# Fitting a minibinder to the chaperone Tir

A lone tryptophan, surrounded by small and hydrophobic helical residues, marks the site on our target, the molecular chaperone Tir from Sutterella sp.

Target sequence: MQAEELVKRFCEREGIPFEVNASGSFSLDCDGLTVNIRSHDEGRRLSFAGEVSHGAPGEDCEPLYRAMFEAQHLYAGTFGAVFSINPDTGVLTLFRMIECEGLELEGFFDQLGNFVTVLELWTRVVARYDPQKAPQAGEPEQPFPPFAGAIRV

Starting minibinder: MKRILLFVDSKAAEEIVKKIRETFKKIAERFESGDDDDDDDESKEIMKDIIDEMIEYAEWLLKNLEKKSQ

A model of the two together, with the target as the first chain:
């Protein structure tokens, strides 16, 4: 199924409007986490992108970057996604490119779920490592694991 | 309320969380075997504490997912 059709069917099933922003991305808000979805190669591929930090990380980030590099090694800890640094803003990002051939709506849901899970957990890691770079909206200052409401199934 | 795992069944969610837990455990092993270098002591200890907390969180998630799948 082509990328735009997958996203349109996702929107229909979830009861949300299909709206592409000015930059050509469909933006999904997962409980305060923004995932940008974009079509590539005439709909043959799609990408997920999300910000792991609010701004550029501060000093002494080598242990954080090492952990991120280890997590993405051979895609094993990121479900095929990669971390990168936006060279224009310094913002840490998570990115995944997906082939749409043979991908159906249920597979799209699974891949999105994988991506959002990695994004949320690493956003929490970054927020704990450098609290000034945490997402600004309504962020709880609670330690793990007593905050049971952060992820639900 | 988070809906991160609502797109997958409970068994698939368990597999995702188990993989993430193993990833964090491997990362934690690196910080336990490292030297106490003055330049990195504070930052490494902070990162180790965070990773340990993420492992505990993943274990908590698995416990709650197992209850739902049974």

Every structure here is computed, and every binding outcome is inferred from those models rather than measured.

The 70-residue binder has a short N-terminal strand and two helices, the first of which rests Phe24 against that target tryptophan, Trp122. Each candidate makes substitutions in the parent, the best binder so far.

## Met1His and Phe24Val

The binder's terminal Met1 grazes target Asp31, while Phe24 lies against target Trp122 and Val125. This candidate is predicted to bind far worse, with no reliable placement. Valine may be too small to replace the aromatic ring, though neither substitution is tested alone.

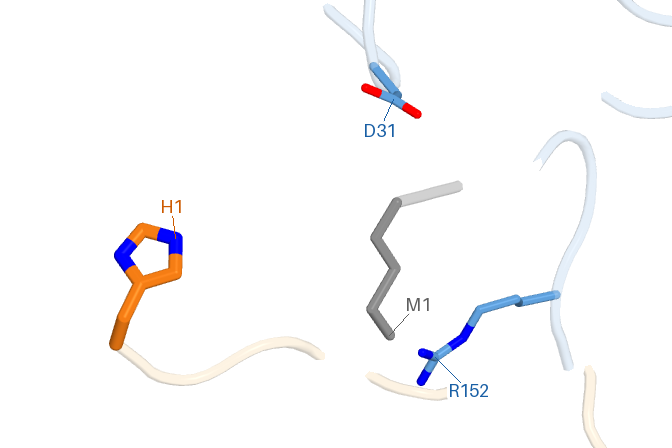
Met1His overlaid on the parent's pose, with the old side chain gray, the new orange, and target Asp31 and Arg152 blue. In every panel, a dashed line is a polar contact in that particular model; the description keeps to bonds found in a majority of the models.

## Lys2Trp, Met47Leu and Ile50Gln

Strand residue Lys2 has no consistent partner. In helix 2, Met47 touches target Pro63, Leu64, Val125 and Tyr129, and Ile50 touches target Val125, Arg128 and Tyr129. Predicted binding is far worse, and no dependable pose emerges. Polar glutamine may suit this largely hydrophobic patch poorly.

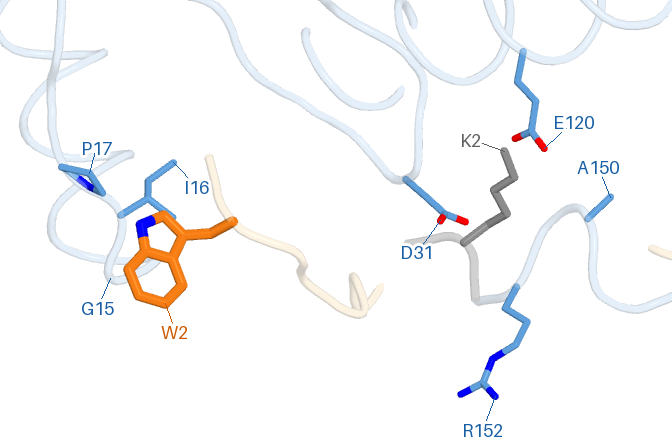
Lys2Trp overlaid on the parent's pose, with target Ile16, Pro17 and Asp31.

## Lys19Tyr, Lys44Ile and Ile50Asp

Lys19 in helix 1 contacts target Ala76 and Phe79; in helix 2, Lys44 brushes target Pro63 and Ile50 covers the target's Val125 patch. The candidate is predicted to bind far worse and cannot be placed confidently. Burying aspartate's charge is one plausible cost.

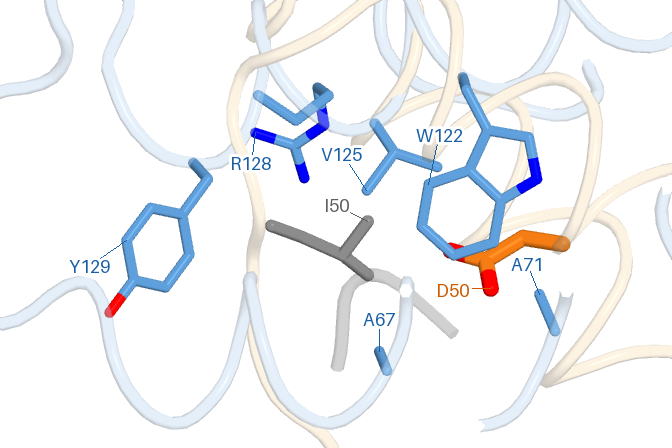
Ile50Asp overlaid on the parent's pose, with target Val125, Arg128 and Tyr129.

## Leu5Ala, Leu6Tyr, Ile16Asp and Phe31Met

In the binder's loop, Leu5 meets target Ile151 and Leu6 lacks a steady partner. In helix 1, Ile16 touches target Phe79 and Thr117, and Phe31 target Pro63. Modelled binding is far worse. The pose shifts, Asp16 loses target Thr117 and Met31 disengages, suggesting that lost hydrophobic packing is costly.

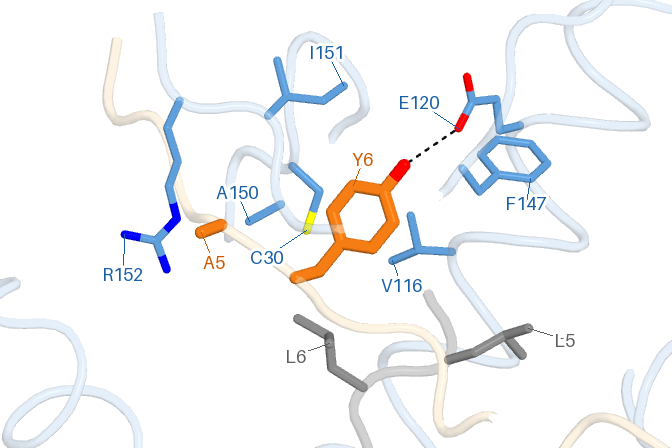
Leu6Tyr and Leu5Ala with target Ala150, Ile151 and Arg152, the parent overlaid on the new pose.

## Ile46Ser and Leu61Trp

Along helix 2, Ile46 rests on target Tyr129 and Leu61 skims target Ile151. This pair is predicted to bind far worse. The binder docks differently, with Trp61 against target Phe79 and Ser46 only grazing target Arg128. Removing one hydrophobic contact while adding a bulky ring elsewhere may drive the rearrangement.

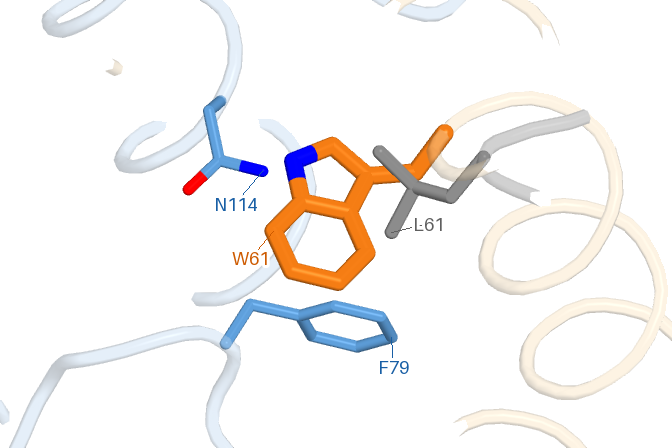
Leu61Trp with target Phe79 and Asn114, the parent overlaid on the new pose.

## Val8Ala, Ile16Gln, Lys19Phe and Phe24Met

Loop residue Val8 makes no lasting contact, whereas Ile16 and Lys19 share target Phe79 and Phe24 meets target Trp122. The prediction is far worse binding. In a shifted pose, Gln16 moves to target Asn114 and Met24 has no steady partner, so helix 1 probably sits less securely.

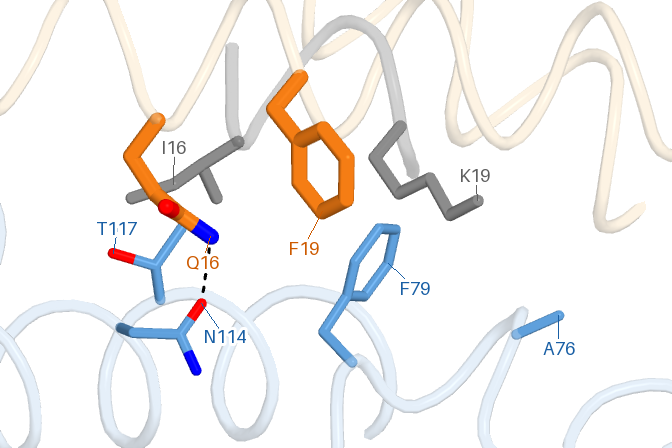
Ile16Gln and Lys19Phe with target Ala76, Phe79, Asn114 and Thr117.

## Lys19Gln and Glu53Gln

Lys19 touches target Ala76 and Phe79, while Glu53 in helix 2 touches target Phe144 and forms a salt bridge with target Arg128. With both charges neutralized, the candidate is predicted to bind far worse. No trustworthy pose results, but glutamine's inability to form that bridge may contribute.

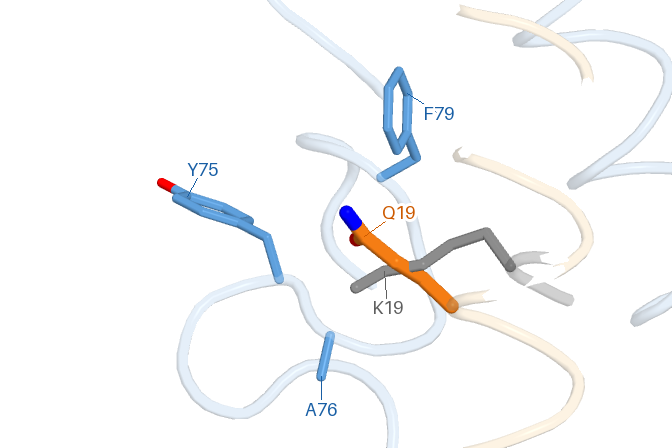
Lys19Gln with target Tyr75, Ala76 and Phe79.

## Lys2Ala and Leu5Gln

The parent is still the starting binder, with Lys2 unengaged and Leu5 on target Ile151. This candidate is predicted to bind better and becomes the parent. Ala2 packs against target Ile16 and makes a backbone hydrogen bond with target Asp29, while Leu6 gains target Phe109 and Val116. Pairing between binder and target strands may outweigh the packing lost at position 5 and along helix 1.

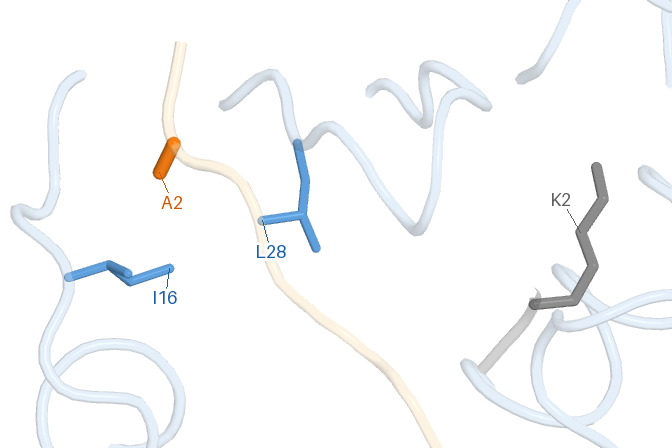
Lys2Ala with target Ile16 and Leu28, the earlier binder overlaid on the new pose.

## Met1Pro, Thr23Ser and Met47Leu

Met1 now lies along target Ser27 to Asp29 and Thr34. Thr23 in helix 1 touches target Ala71 and Gly77, and Met47 target Pro63, Leu64, Ala67 and Tyr129. Predicted binding is better, so all three carry forward. Each new residue touches less of the target, but Leu6 gains a hydrogen bond from its backbone to target Asp31 and Glu15 reaches target Phe79. The benefit may therefore be indirect.

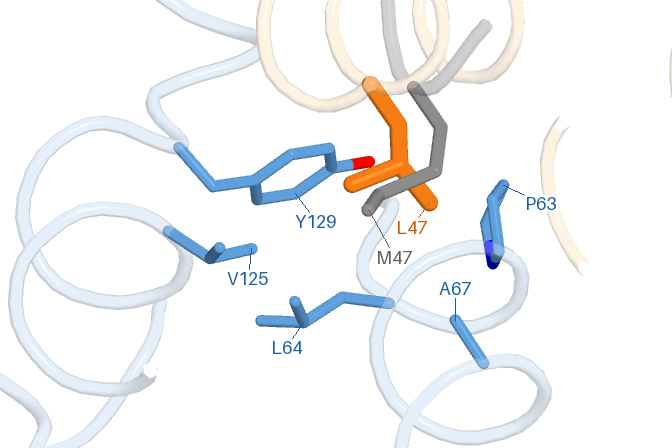
Met47Leu with target Pro63, Leu64, Ala67 and Tyr129.

## Glu15Arg, Ser23Gly, Asp41Glu and Glu42Gln

In helix 1, Glu15 leans on target Phe79 and Ser23 grazes target Ala71, Gly77 and Trp122. Loop residue Asp41 brushes target Pro63; neighboring Glu42 is unengaged. The candidate is predicted to bind far worse. Arg15 leaves the target, and Phe24 and Ile27 lose target Val125 and Ala67 respectively, perhaps because flexible glycine loosens their helix.

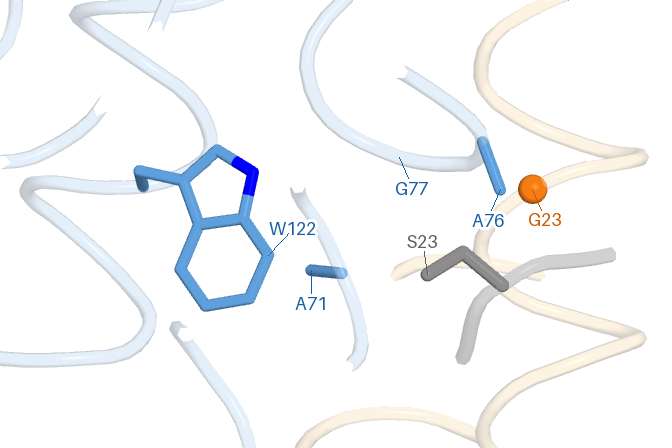
Ser23Gly with target Ala71, Ala76, Gly77 and Trp122.

## Leu6Phe and Ala13Ile

Leu6 nestles against target Leu112, Gly113 and Val116, while Ala13 in helix 1 has no regular contact. Enlarging both gives far worse predicted binding. Phe6 gains target Phe109 but loses Val116 and the Asp31 hydrogen bond, and Ile13 makes only glancing contacts. The rigid ring may fit less well than leucine.

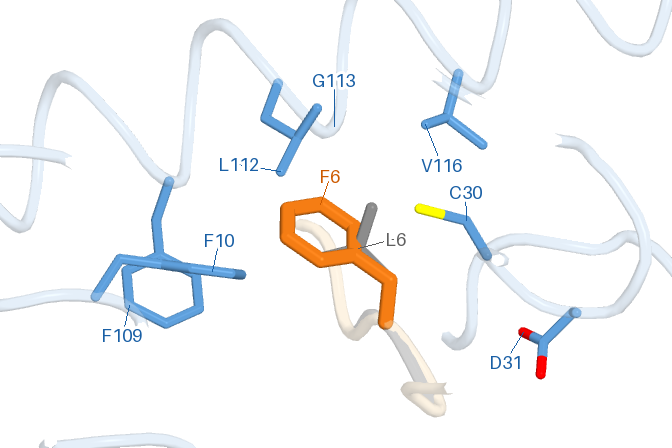
Leu6Phe with target Asp31, Phe109, Leu112 and Val116.

## Leu6Phe, Ile16Val and Ile20Leu

Leu6 starts from the same contacts. In helix 1, Ile16 touches target Phe79, Asn114 and Thr117, and Ile20 target Val118 and Leu121. This combination is predicted to bind worse. Both helix positions keep their partners, while Phe6 again loses target Val116 and Asp31, making it the likelier cause.

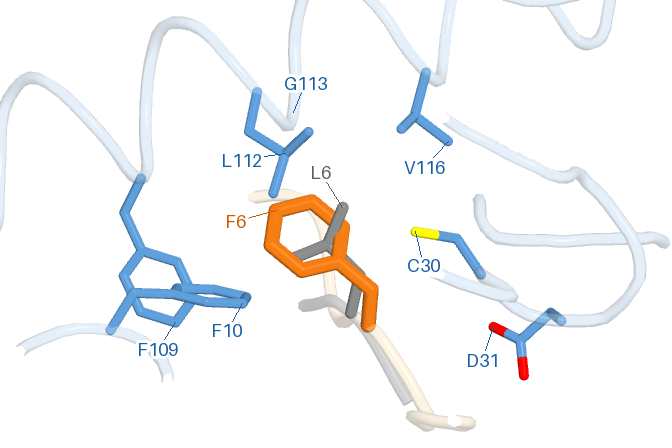
Leu6Phe with target Cys30, Phe109, Leu112 and Gly113.

## Arg3Leu, Ile4Asn, Ile20Val and Met54Ile

On the binder's strand, Arg3 touches target Asp29, and Ile4 packs among target Phe10, Glu14, Ile16, Leu28 and Cys30. Ile20 and helix 2's Met54 share target Leu121. Binding is predicted to be far worse. Asn4 merely grazes target Asp31, and the strand's backbone bonds to target Asp29 disappear. Isoleucine's hydrophobic side chain probably holds that pairing in place.

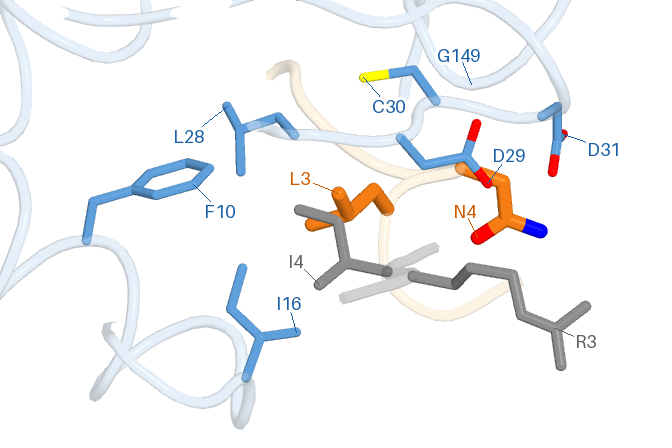
Ile4Asn and Arg3Leu with target Phe10, Leu28, Asp29 and Cys30, the parent overlaid on the new pose.

## Asp9Asn, Ile20Val, Ile50Thr and Asn64Trp

Asp9 in the loop and Asn64 in helix 2 lack steady partners. Ile20 meets target Val118 and Leu121, and Ile50 target Val125, Arg128 and Tyr129. Predicted to bind better, this candidate becomes the parent. Trp64 reaches target Ala148 and Val153, Val20 meets target Leu121 and Trp122, and Asn9 stays unengaged. Thr50 keeps isoleucine's partners, perhaps because it shares the beta-branching that glutamine and aspartate lack. Tryptophan's added surface is a plausible benefit, though not isolated.

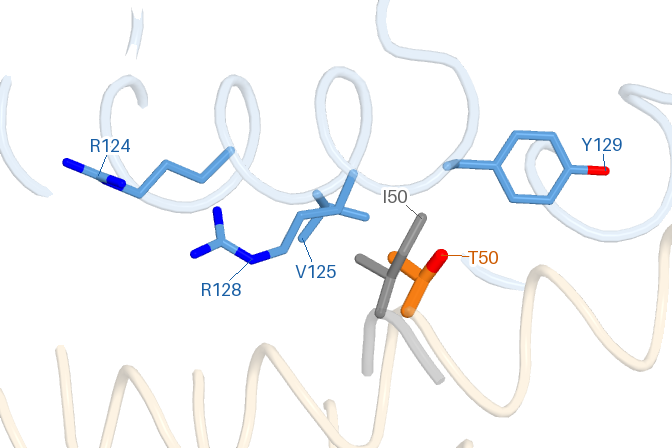
Ile50Thr with target Val125, Arg128 and Tyr129.

## Leu6Phe, Ala12Pro and Val17Leu

Leu6 now contacts target Cys30, Phe109, Leu112 and Val116. In helix 1, Ala12 skims target Asn114, and Val17 target Thr117 and Leu121. The result is far worse predicted binding. Phe6 stays well packed, but Val8 loses its backbone bond to target Arg152 and Glu15 leaves target Phe79. Proline, lacking an amide hydrogen, may distort the start of the helix.

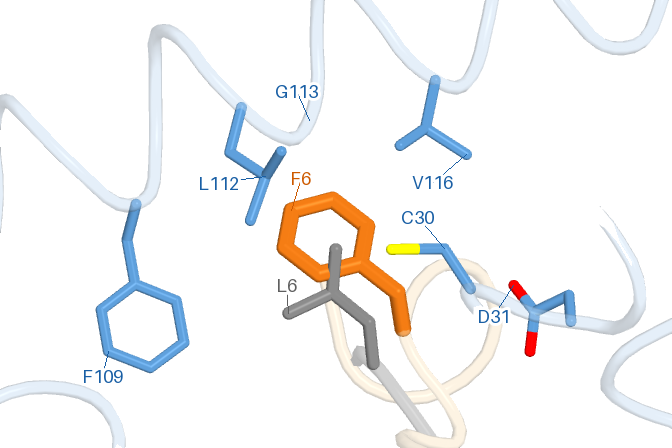
Leu6Phe with target Asp31, Phe109, Gly113 and Val116.

## Val8Phe and Ala13Ile

Val8 touches target Gly113 and bonds to the backbone of target Arg152; Ala13 brushes target Thr117. The candidate is predicted to bind worse. Phe8 adds target Phe109 and Val116, and Ile13 finds target Phe147 and Ala150, but the backbone bond is lost. The extra packing apparently fails to compensate.

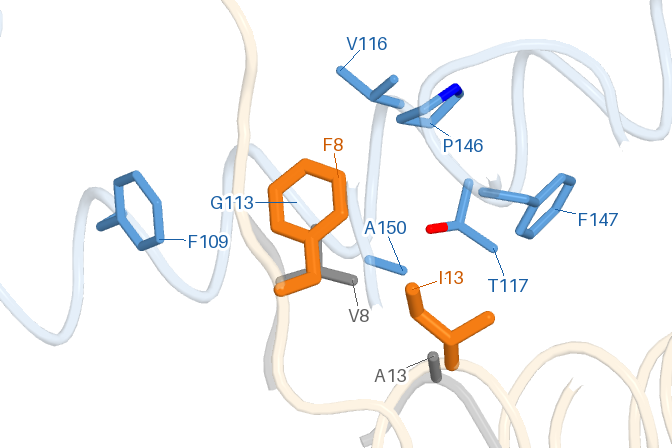
Val8Phe and Ala13Ile with target Phe109, Val116, Phe147 and Ala150.

## Leu6Phe, Ile16Val and Met54Ala

Leu6 occupies the patch around target Leu112, Ile16 rests by target Phe79, and Met54 spans target Leu121, Arg124, Val125 and Arg128. Modelled binding is worse. Val16 keeps its partners, but Phe6 loses target Cys30 and Val116, and Ala54 scarcely reaches target Val125. Either loss could be responsible.

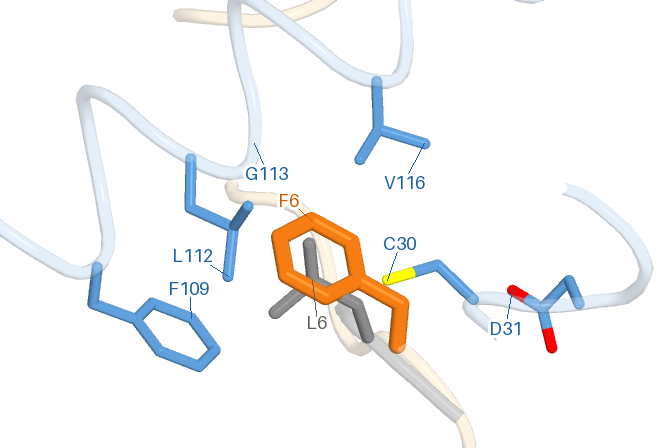
Leu6Phe with target Cys30, Phe109, Leu112 and Val116.

## What Tir wants from a binder

The best design carries Met1Pro, Lys2Ala, Leu5Gln, Asp9Asn, Ile20Val, Thr23Ser, Met47Leu, Ile50Thr and Asn64Trp, and is predicted to bind far better than the start.

Final sequence: PARIQLFVNSKAAEEIVKKVRESFKKIAERFESGDDDDDDDESKEILKDTIDEMIEYAEWLLKWLEKKSQ

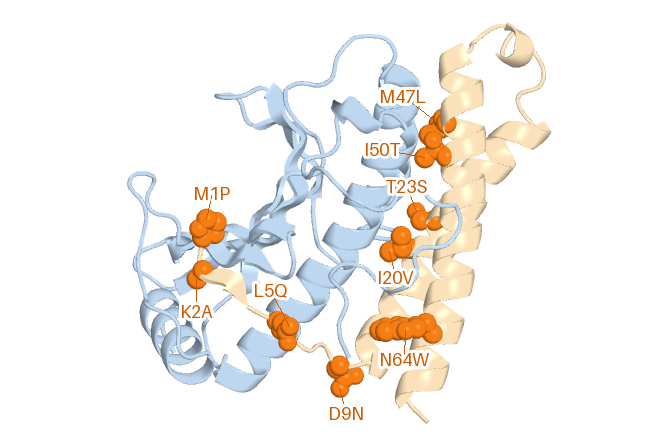
The final complex, with the target pale blue, the binder pale orange and side chains that differ from the start as orange spheres.

The predictions favor a binder strand paired with target Ser27 and Asp29, with a small residue at position 2 and hydrophobic Ile4. In the following loop, they favor Leu6 against target Phe109 and Val116, and Val8 bonded to the backbone of target Arg152.

On the binder's helices, the models favor aliphatic residues at 16, 20, 46 and 47, aromatic Phe24 against target Trp122, a beta-branched residue at 50, acidic Glu53 opposite target Arg128, long, nonpolar Met54, and Trp64 against the target's C-terminal tail.

Predicted binding is worse in candidates with polar residues at binder positions 4, 16 or 46, aromatic rings at 6 or 8, or proline or glycine introduced into helix 1. Because substitutions always come in groups, each of these preferences remains an inference.